Interviewer: What is the target, and where is the site?

Designer: It is a DUF1735 domain-containing protein from Chitinophaga. The site spans several strands and neighbouring helical segments. Every structure and outcome here comes from computation rather than measurement.

Interviewer: The target sequence is: MKTWLYLPLLLLGFILPGCTKTTNEVVIPNQTILYELNPGDWKQDTNGMYYFVIPVPELKNVNQTDGVIVSLARYAPNSSEEPQNYELLPQVYNSQTYLVTHNAQAVEIDIKGQNGTASTPPATKVRVKIVLIPSVQ

The starting minibinder, 94 residues long, is: SFEEFLKEADEIVNKYRNDPKLREYYKKFLEVKKELQEVYKQMEEVIKKGESEENRELFQKYYERFQKILKKLHELYRILAGPYYTEERQKRNQ

Co-folded model of the target and the binder:
Amino acid sequence: MKTWLYLPLLLLGFILPGCTKTTNEVVIPNQTILYELNPGDWKQDTNGMYYFVIPVPELKNVNQTDGVIVSLARYAPNSSEEPQNYELLPQVYNSQTYLVTHNAQAVEIDIKGQNGTASTPPATKVRVKIVLIPSVQ
Amino acid sequence: SFEEFLKEADEIVNKYRNDPKLREYYKKFLEVKKELQEVYKQMEEVIKKGESEENRELFQKYYERFQKILKKLHELYRILAGPYYTEERQKRNQ
């Protein structure tokens, strides 16, 4: 007997044989994930590079096909007001390189210093915005 | 798979059940997980009833609810599992 626990997901074709043009594929907005990091949340590796890993289980089955856009917004010092400006990653900021990688489990942001791998984390809280862009091959 | 994700998620988030900063997120994760499993069971029951227009509409309703609850679970998982994945990345350098 088949032991499939994600049967409902596999049976989307079963439910959609009606050939509806109003399926979620046509009208689903892209997923947006917001994640906030205080300066102390960043970790430093053995080369002195700061980094953080954001779990993104949404990538599990689409890591090879979907687009991933990552940006960050910097809070003003000592402010909790929502930041208005988002900066696309990867970037160079204050002579440090912000690199982004992703796999089927997470998005990682690495900060590398210009004079090698040592770096400093952002001085204020940042809000990371991850937008998943559905794609088909 | 869904059950493989839930098993892995449980193993990771359970490590933080007694952390004062994360305890309330852990409790909410358990509540949301239970709700998600209940909707999943409802979807399975609809499939067992067989294909019909009524059952397709019912399945779609439960599936939309499943997606909303799953989004909440993922948000809680990110809070609870973030420190784990960040620490695991350091260990890979041996």

Would T86Y with R89K hurt how this binder sticks?

Designer: Yes, it's predicted to hurt badly. In the binder's third helix, T86 touches target K43 and Y51, while R89 forms salt bridges with target D45, E108 and D110. This candidate cannot be placed reliably. Lysine keeps the charge but may bridge fewer acids, though either replacement could be responsible.

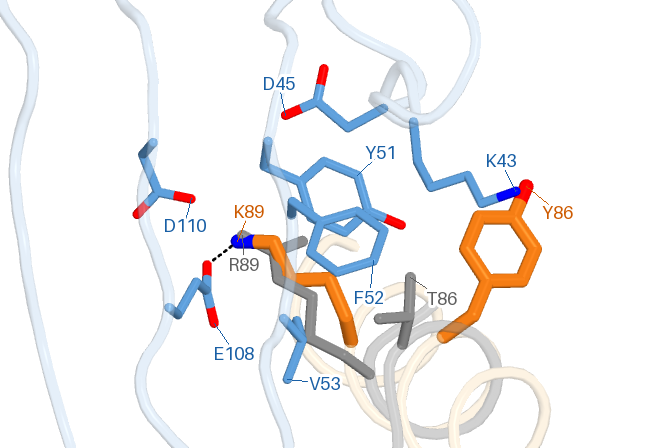
T86Y and R89K near target K43, Y51 and E108, with old side chains gray, new ones orange and target residues blue. Throughout, dashed lines are the polar contacts of just the one model drawn; some don't hold up in repeat predictions, and the text doesn't count them.

Interviewer: Claim: Q90I makes a better binder than the parent sequence. Agree or disagree?

Designer: Disagree; predicted binding is far worse. Binder Q90, in helix three, hydrogen-bonds to target Y51 and the backbone of Q44. Isoleucine's side chain cannot, which may explain why no dependable arrangement emerges.

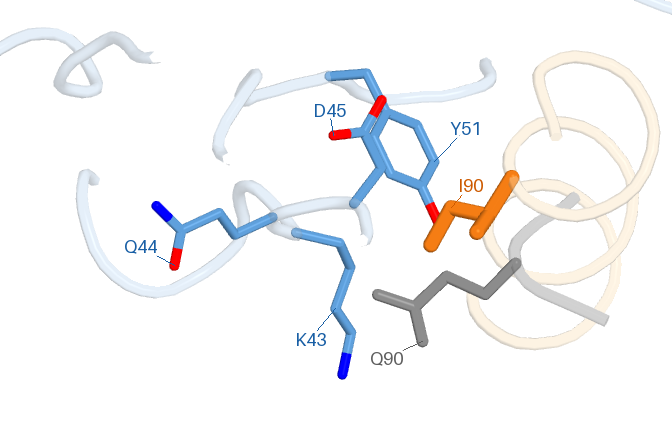
Q90I overlaid on the parent pose, near target Q44 and Y51.

Interviewer: Would you expect F5Y with E51D to loosen the hold?

Designer: No, it should tighten it. In helix one, Y5 trades phenylalanine's contact with target P57 for F14 and K60, perhaps suiting a ring with a polar tip. The binder's loop residue D51 newly grazes target M1 and W4. The whole binder shifts, so credit is unclear. Both replacements enter the parent sequence.

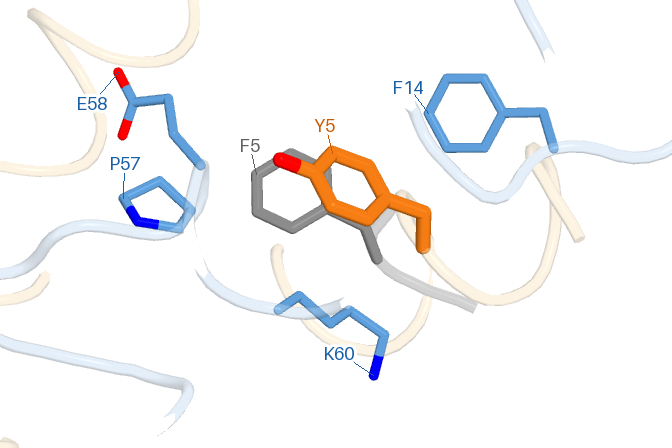
F5Y near target F14, P57 and K60, with the old binder overlaid on the new pose.

Interviewer: True or false: Y77A with R78N would boost affinity.

Designer: False; predicted affinity plunges. In helix three, Y77 lies against target P55 and P57. Binder R78 contacts target I33 and Y35, hydrogen-bonds to the P55 backbone and pairs with E58. The shorter replacements probably cannot reach these partners, and the candidate's placement is uncertain.

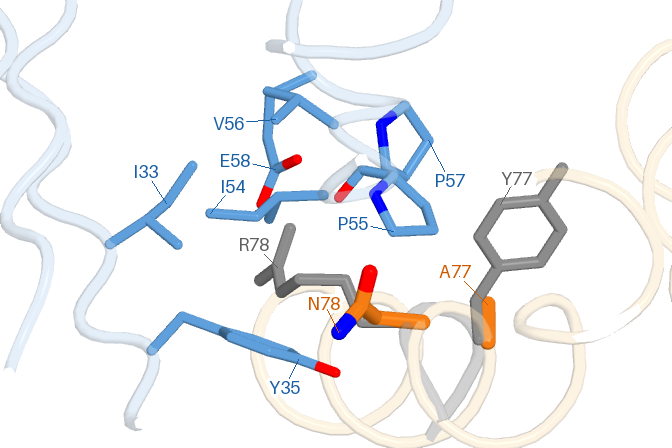
Y77A and R78N overlaid on the parent pose, near target P55, P57 and E58.

Interviewer: Which direction does affinity move with T86W and R89W?

Designer: Sharply downward, in the prediction. Binder W86 keeps target K43 and adds F52. Binder W89 still touches target Y51 and V53, and hydrogen-bonds to E108, but the salt bridges vanish. Bulk seems a poor substitute for positive charge beside these acids.

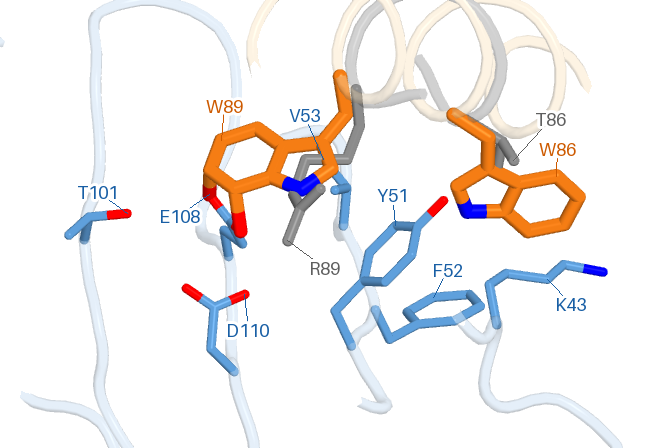
T86W and R89W near target K43, F52 and E108.

Interviewer: Suppose someone swapped in Y77W. Would that be an upgrade?

Designer: No, a large predicted downgrade. Tryptophan keeps target P57 but exchanges P55 for W4. The binder moves, and its F2 and Y5 lose their contacts, suggesting the larger ring fits poorly over the two prolines.

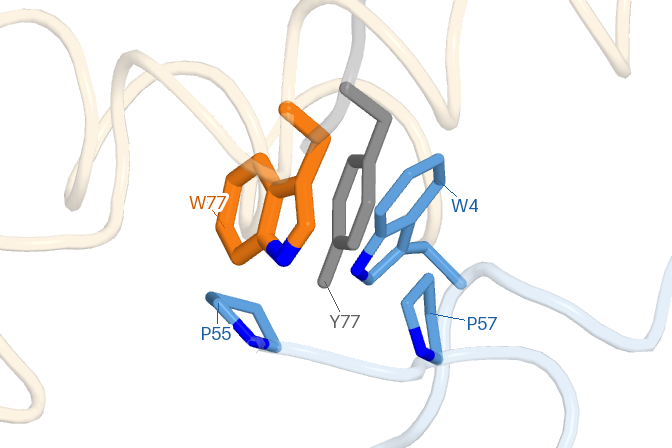
Y77W near target W4, P55 and P57.

Interviewer: Would G82P hurt how the binder sticks?

Designer: No, it's predicted to help, actually. Glycine in helix three only brushes target P55, whereas proline rests against both F52 and P55. Proline often disrupts helices, but here its ring plausibly fills a nonpolar gap. It joins the parent sequence.

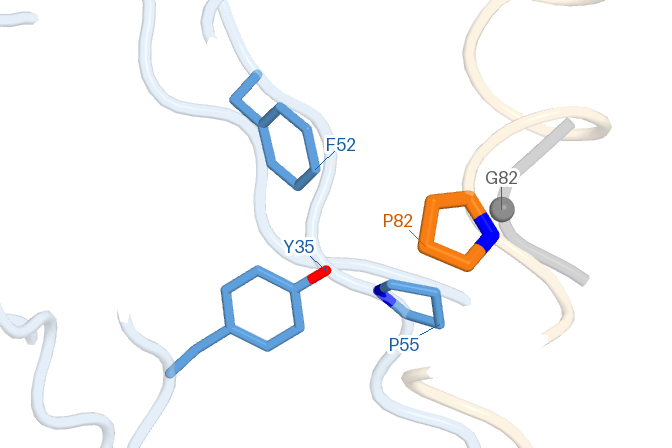
G82P near target Y35, F52 and P55.

Interviewer: Claim: A81G with P82T improves on the parent sequence. Agree?

Designer: Disagree; modelled binding is worse. Binder position 81 skims target P55 either way, while T82 keeps target F52 but loses P55. That loss, or glycine's flexibility within a helix, could be the cost.

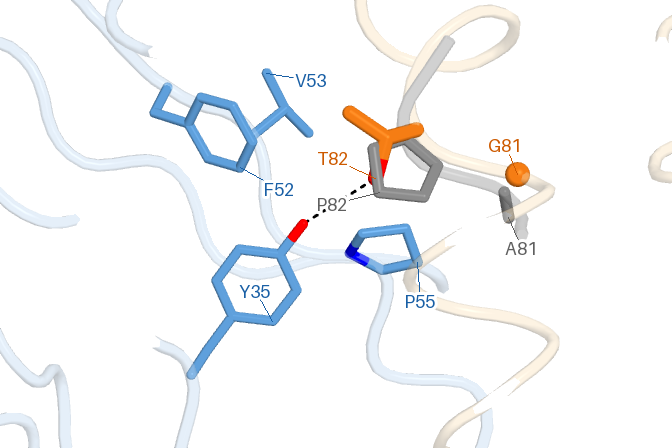
A81G and P82T near target F52 and P55.

Interviewer: Would you expect F59D with Q90E to loosen the hold?

Designer: No, the predicted hold tightens, and both are carried forward. In helix three, position 59 moves from target L11 to L5 as the binder shifts, while position 90 only grazes target Y51 before and after. These contacts don't explain the gain.

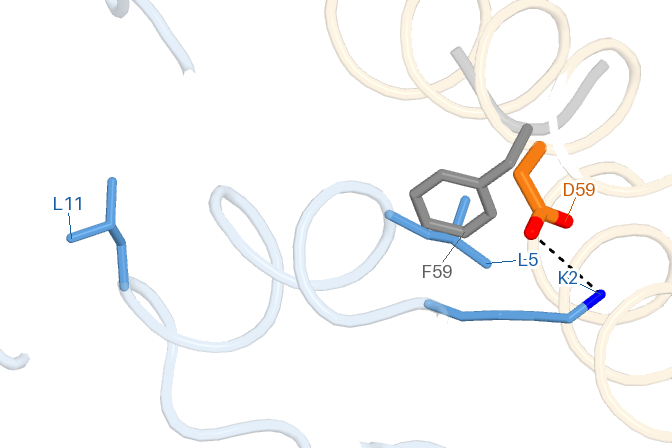
F59D near target K2, L5 and L11.

Interviewer: True or false: L70M with Y77K would boost affinity.

Designer: False; computed affinity falls steeply. In helix three, L70 meets target L12 and Y77 covers target P55 and P57, but the candidate has no trustworthy placement. Lysine may suit those prolines less than a flat ring does, though methionine could contribute.

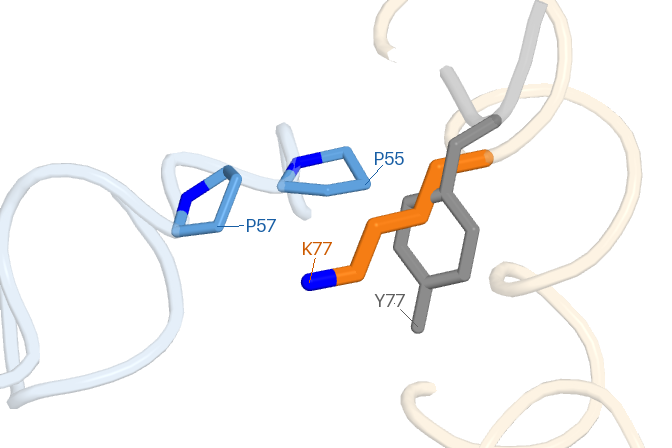
Y77K near target P55 and P57.

Interviewer: Which way does affinity move with A81P and Y85L?

Designer: Far downward, by prediction. In helix three, Y85 nestles among target V53, P55, Q105 and A106, while A81 hardly reaches target P55. Leucine may cover that patch poorly, and consecutive prolines may distort the helix. The new contacts are too uncertain to tell.

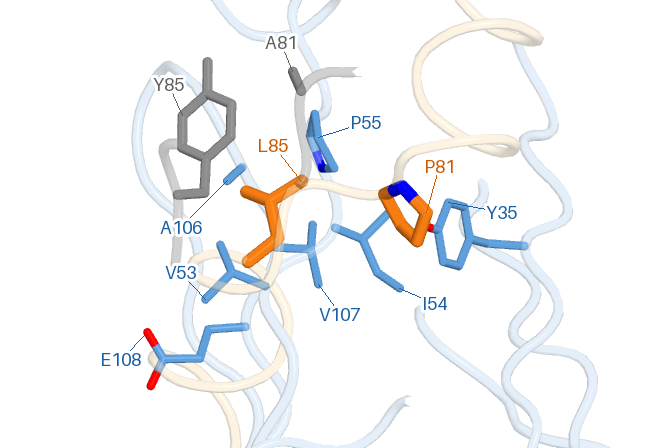
A81P and Y85L overlaid on the parent pose, near target V53, P55 and A106.

Interviewer: Would swapping in F2A and R78M be an upgrade?

Designer: No, a major downgrade is expected. Alanine in helix one loses target F14. Binder M78 still touches target Y35 and P55, but lacks arginine's hydrogen bonds and its salt bridge to target E58, which binder H74 also releases. Both lost packing and lost polar pairing may matter.

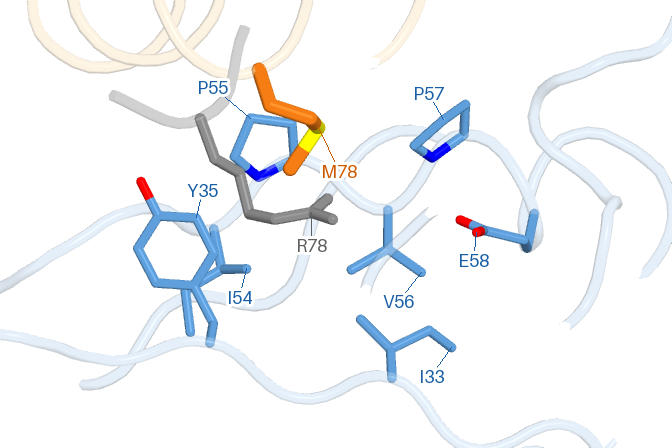
R78M near target Y35, P55 and E58.

Interviewer: Would E90Y with R92L hurt binding?

Designer: Yes, it's predicted to hurt greatly. Binder E90 has little contact, but R92, also in helix three, forms a salt bridge with target E108 that leucine cannot make. That is a plausible cause, although tyrosine may also interfere, and no reliable complex emerges.

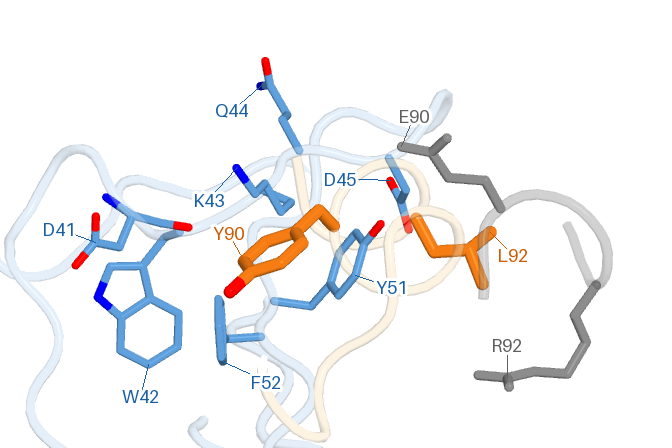
E90Y and R92L overlaid on the parent pose, near target Q44, D45 and Y51.

Interviewer: Claim: D59F with Y85F gives a better binder. Agree or disagree?

Designer: Disagree; it's predicted to be about equal, so the parent sequence stays. Binder position 59 loses target L5, while F85 keeps all of tyrosine's packing partners. The ring at 85 appears to matter more than its hydroxyl.

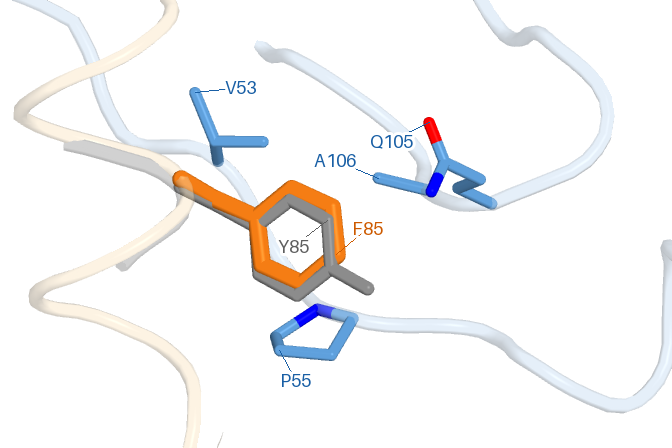
Y85F near target V53, P55, Q105 and A106.

Interviewer: Would you expect I47D with D51F to loosen the hold?

Designer: No, the modelled hold is essentially unchanged, and neither is kept. In helix two, position 47 exchanges target Y6 and L16 for P17 and a hydrogen bond to the G18 backbone. Binder position 51 loses its faint touch on target K2. New contacts from binder Y40 and E44 may offset the losses.

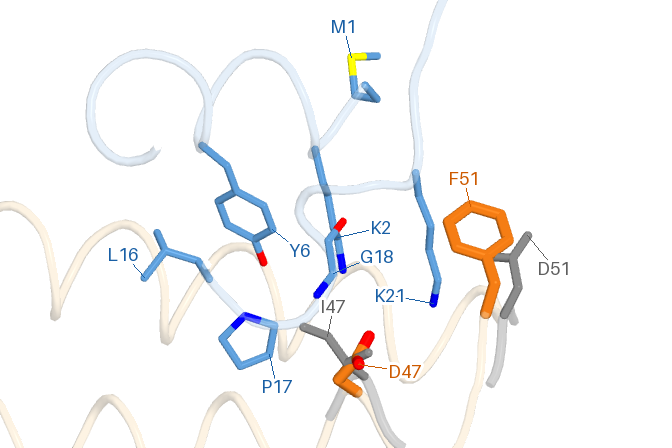
I47D and D51F near target Y6, L16, P17 and G18.

Interviewer: True or false: Q67I with R92L would boost affinity.

Designer: False; predicted affinity drops heavily, leaving the placement unresolved. Binder Q67, in helix three, merely brushes target P8. Both candidates containing R92L fare badly, which implicates the bridge to target E108, although R92L never appears alone.

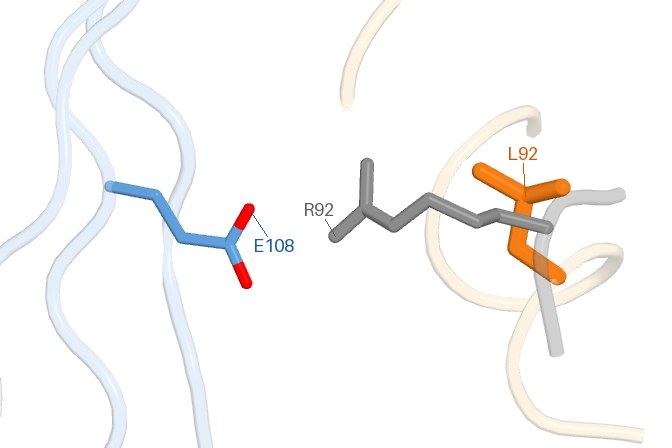
R92L overlaid on the parent pose, near target E108.

Interviewer: Which direction does affinity move with V46F and T86Y?

Designer: Steeply downward, as computed. In helix two, F46 gains faint contact with target K2 and Y6. Binder Y86 adds target Y51 to K43, but binder R78 loses its hydrogen bond to target Y35, and binder P82 and R89 lose target F52 and V53, respectively. A large ring at 86 may unsettle its neighbours.

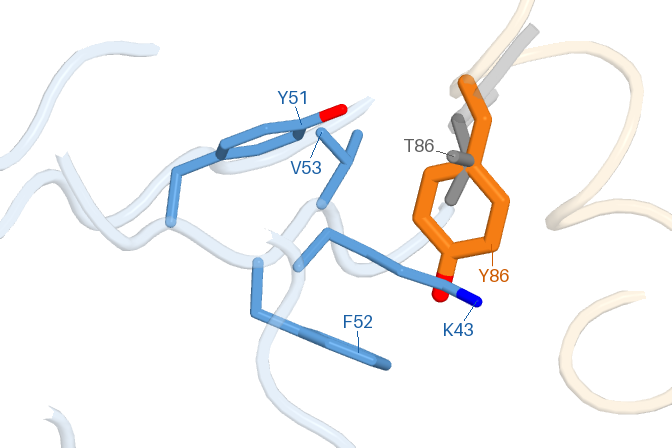
T86Y near target K43, Y51, F52 and V53.

Interviewer: Which candidate comes out best overall?

Designer: The one carrying F5Y, E51D, F59D, G82P and Q90E, predicted to bind far better than the start, with a confidently modelled interface. Its sequence is: SFEEYLKEADEIVNKYRNDPKLREYYKKFLEVKKELQEVYKQMEEVIKKGDSEENRELDQKYYERFQKILKKLHELYRILAPPYYTEEREKRNQ

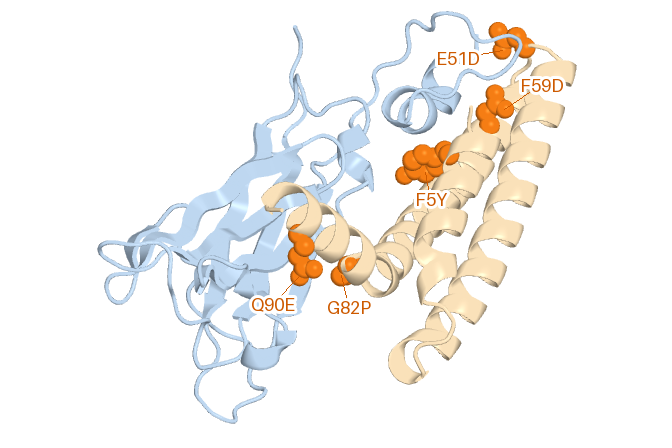
The final complex, with the target pale blue, the binder pale orange and side chains that differ from the start as orange spheres.

Interviewer: What does this target want from a binder?

Designer: The predictions favor an interface carried by helix three. They favor arginines at binder positions 78, 89 and 92, facing target E58, the D45/E108/D110 cluster and E108, respectively. For packing around target P55, they favor tyrosine at binder position 77, proline at 82 and an aromatic ring at 85. Binder F2 and Y5 add rings against target F14, while binder positions 47, 51 and 59 seem more tolerant.

They disfavor tryptophan at 77 and isoleucine at 90, where glutamine or glutamate appears more suitable. They also argue against large aromatics at 86 and against replacing those arginines, though that evidence comes only from paired replacements.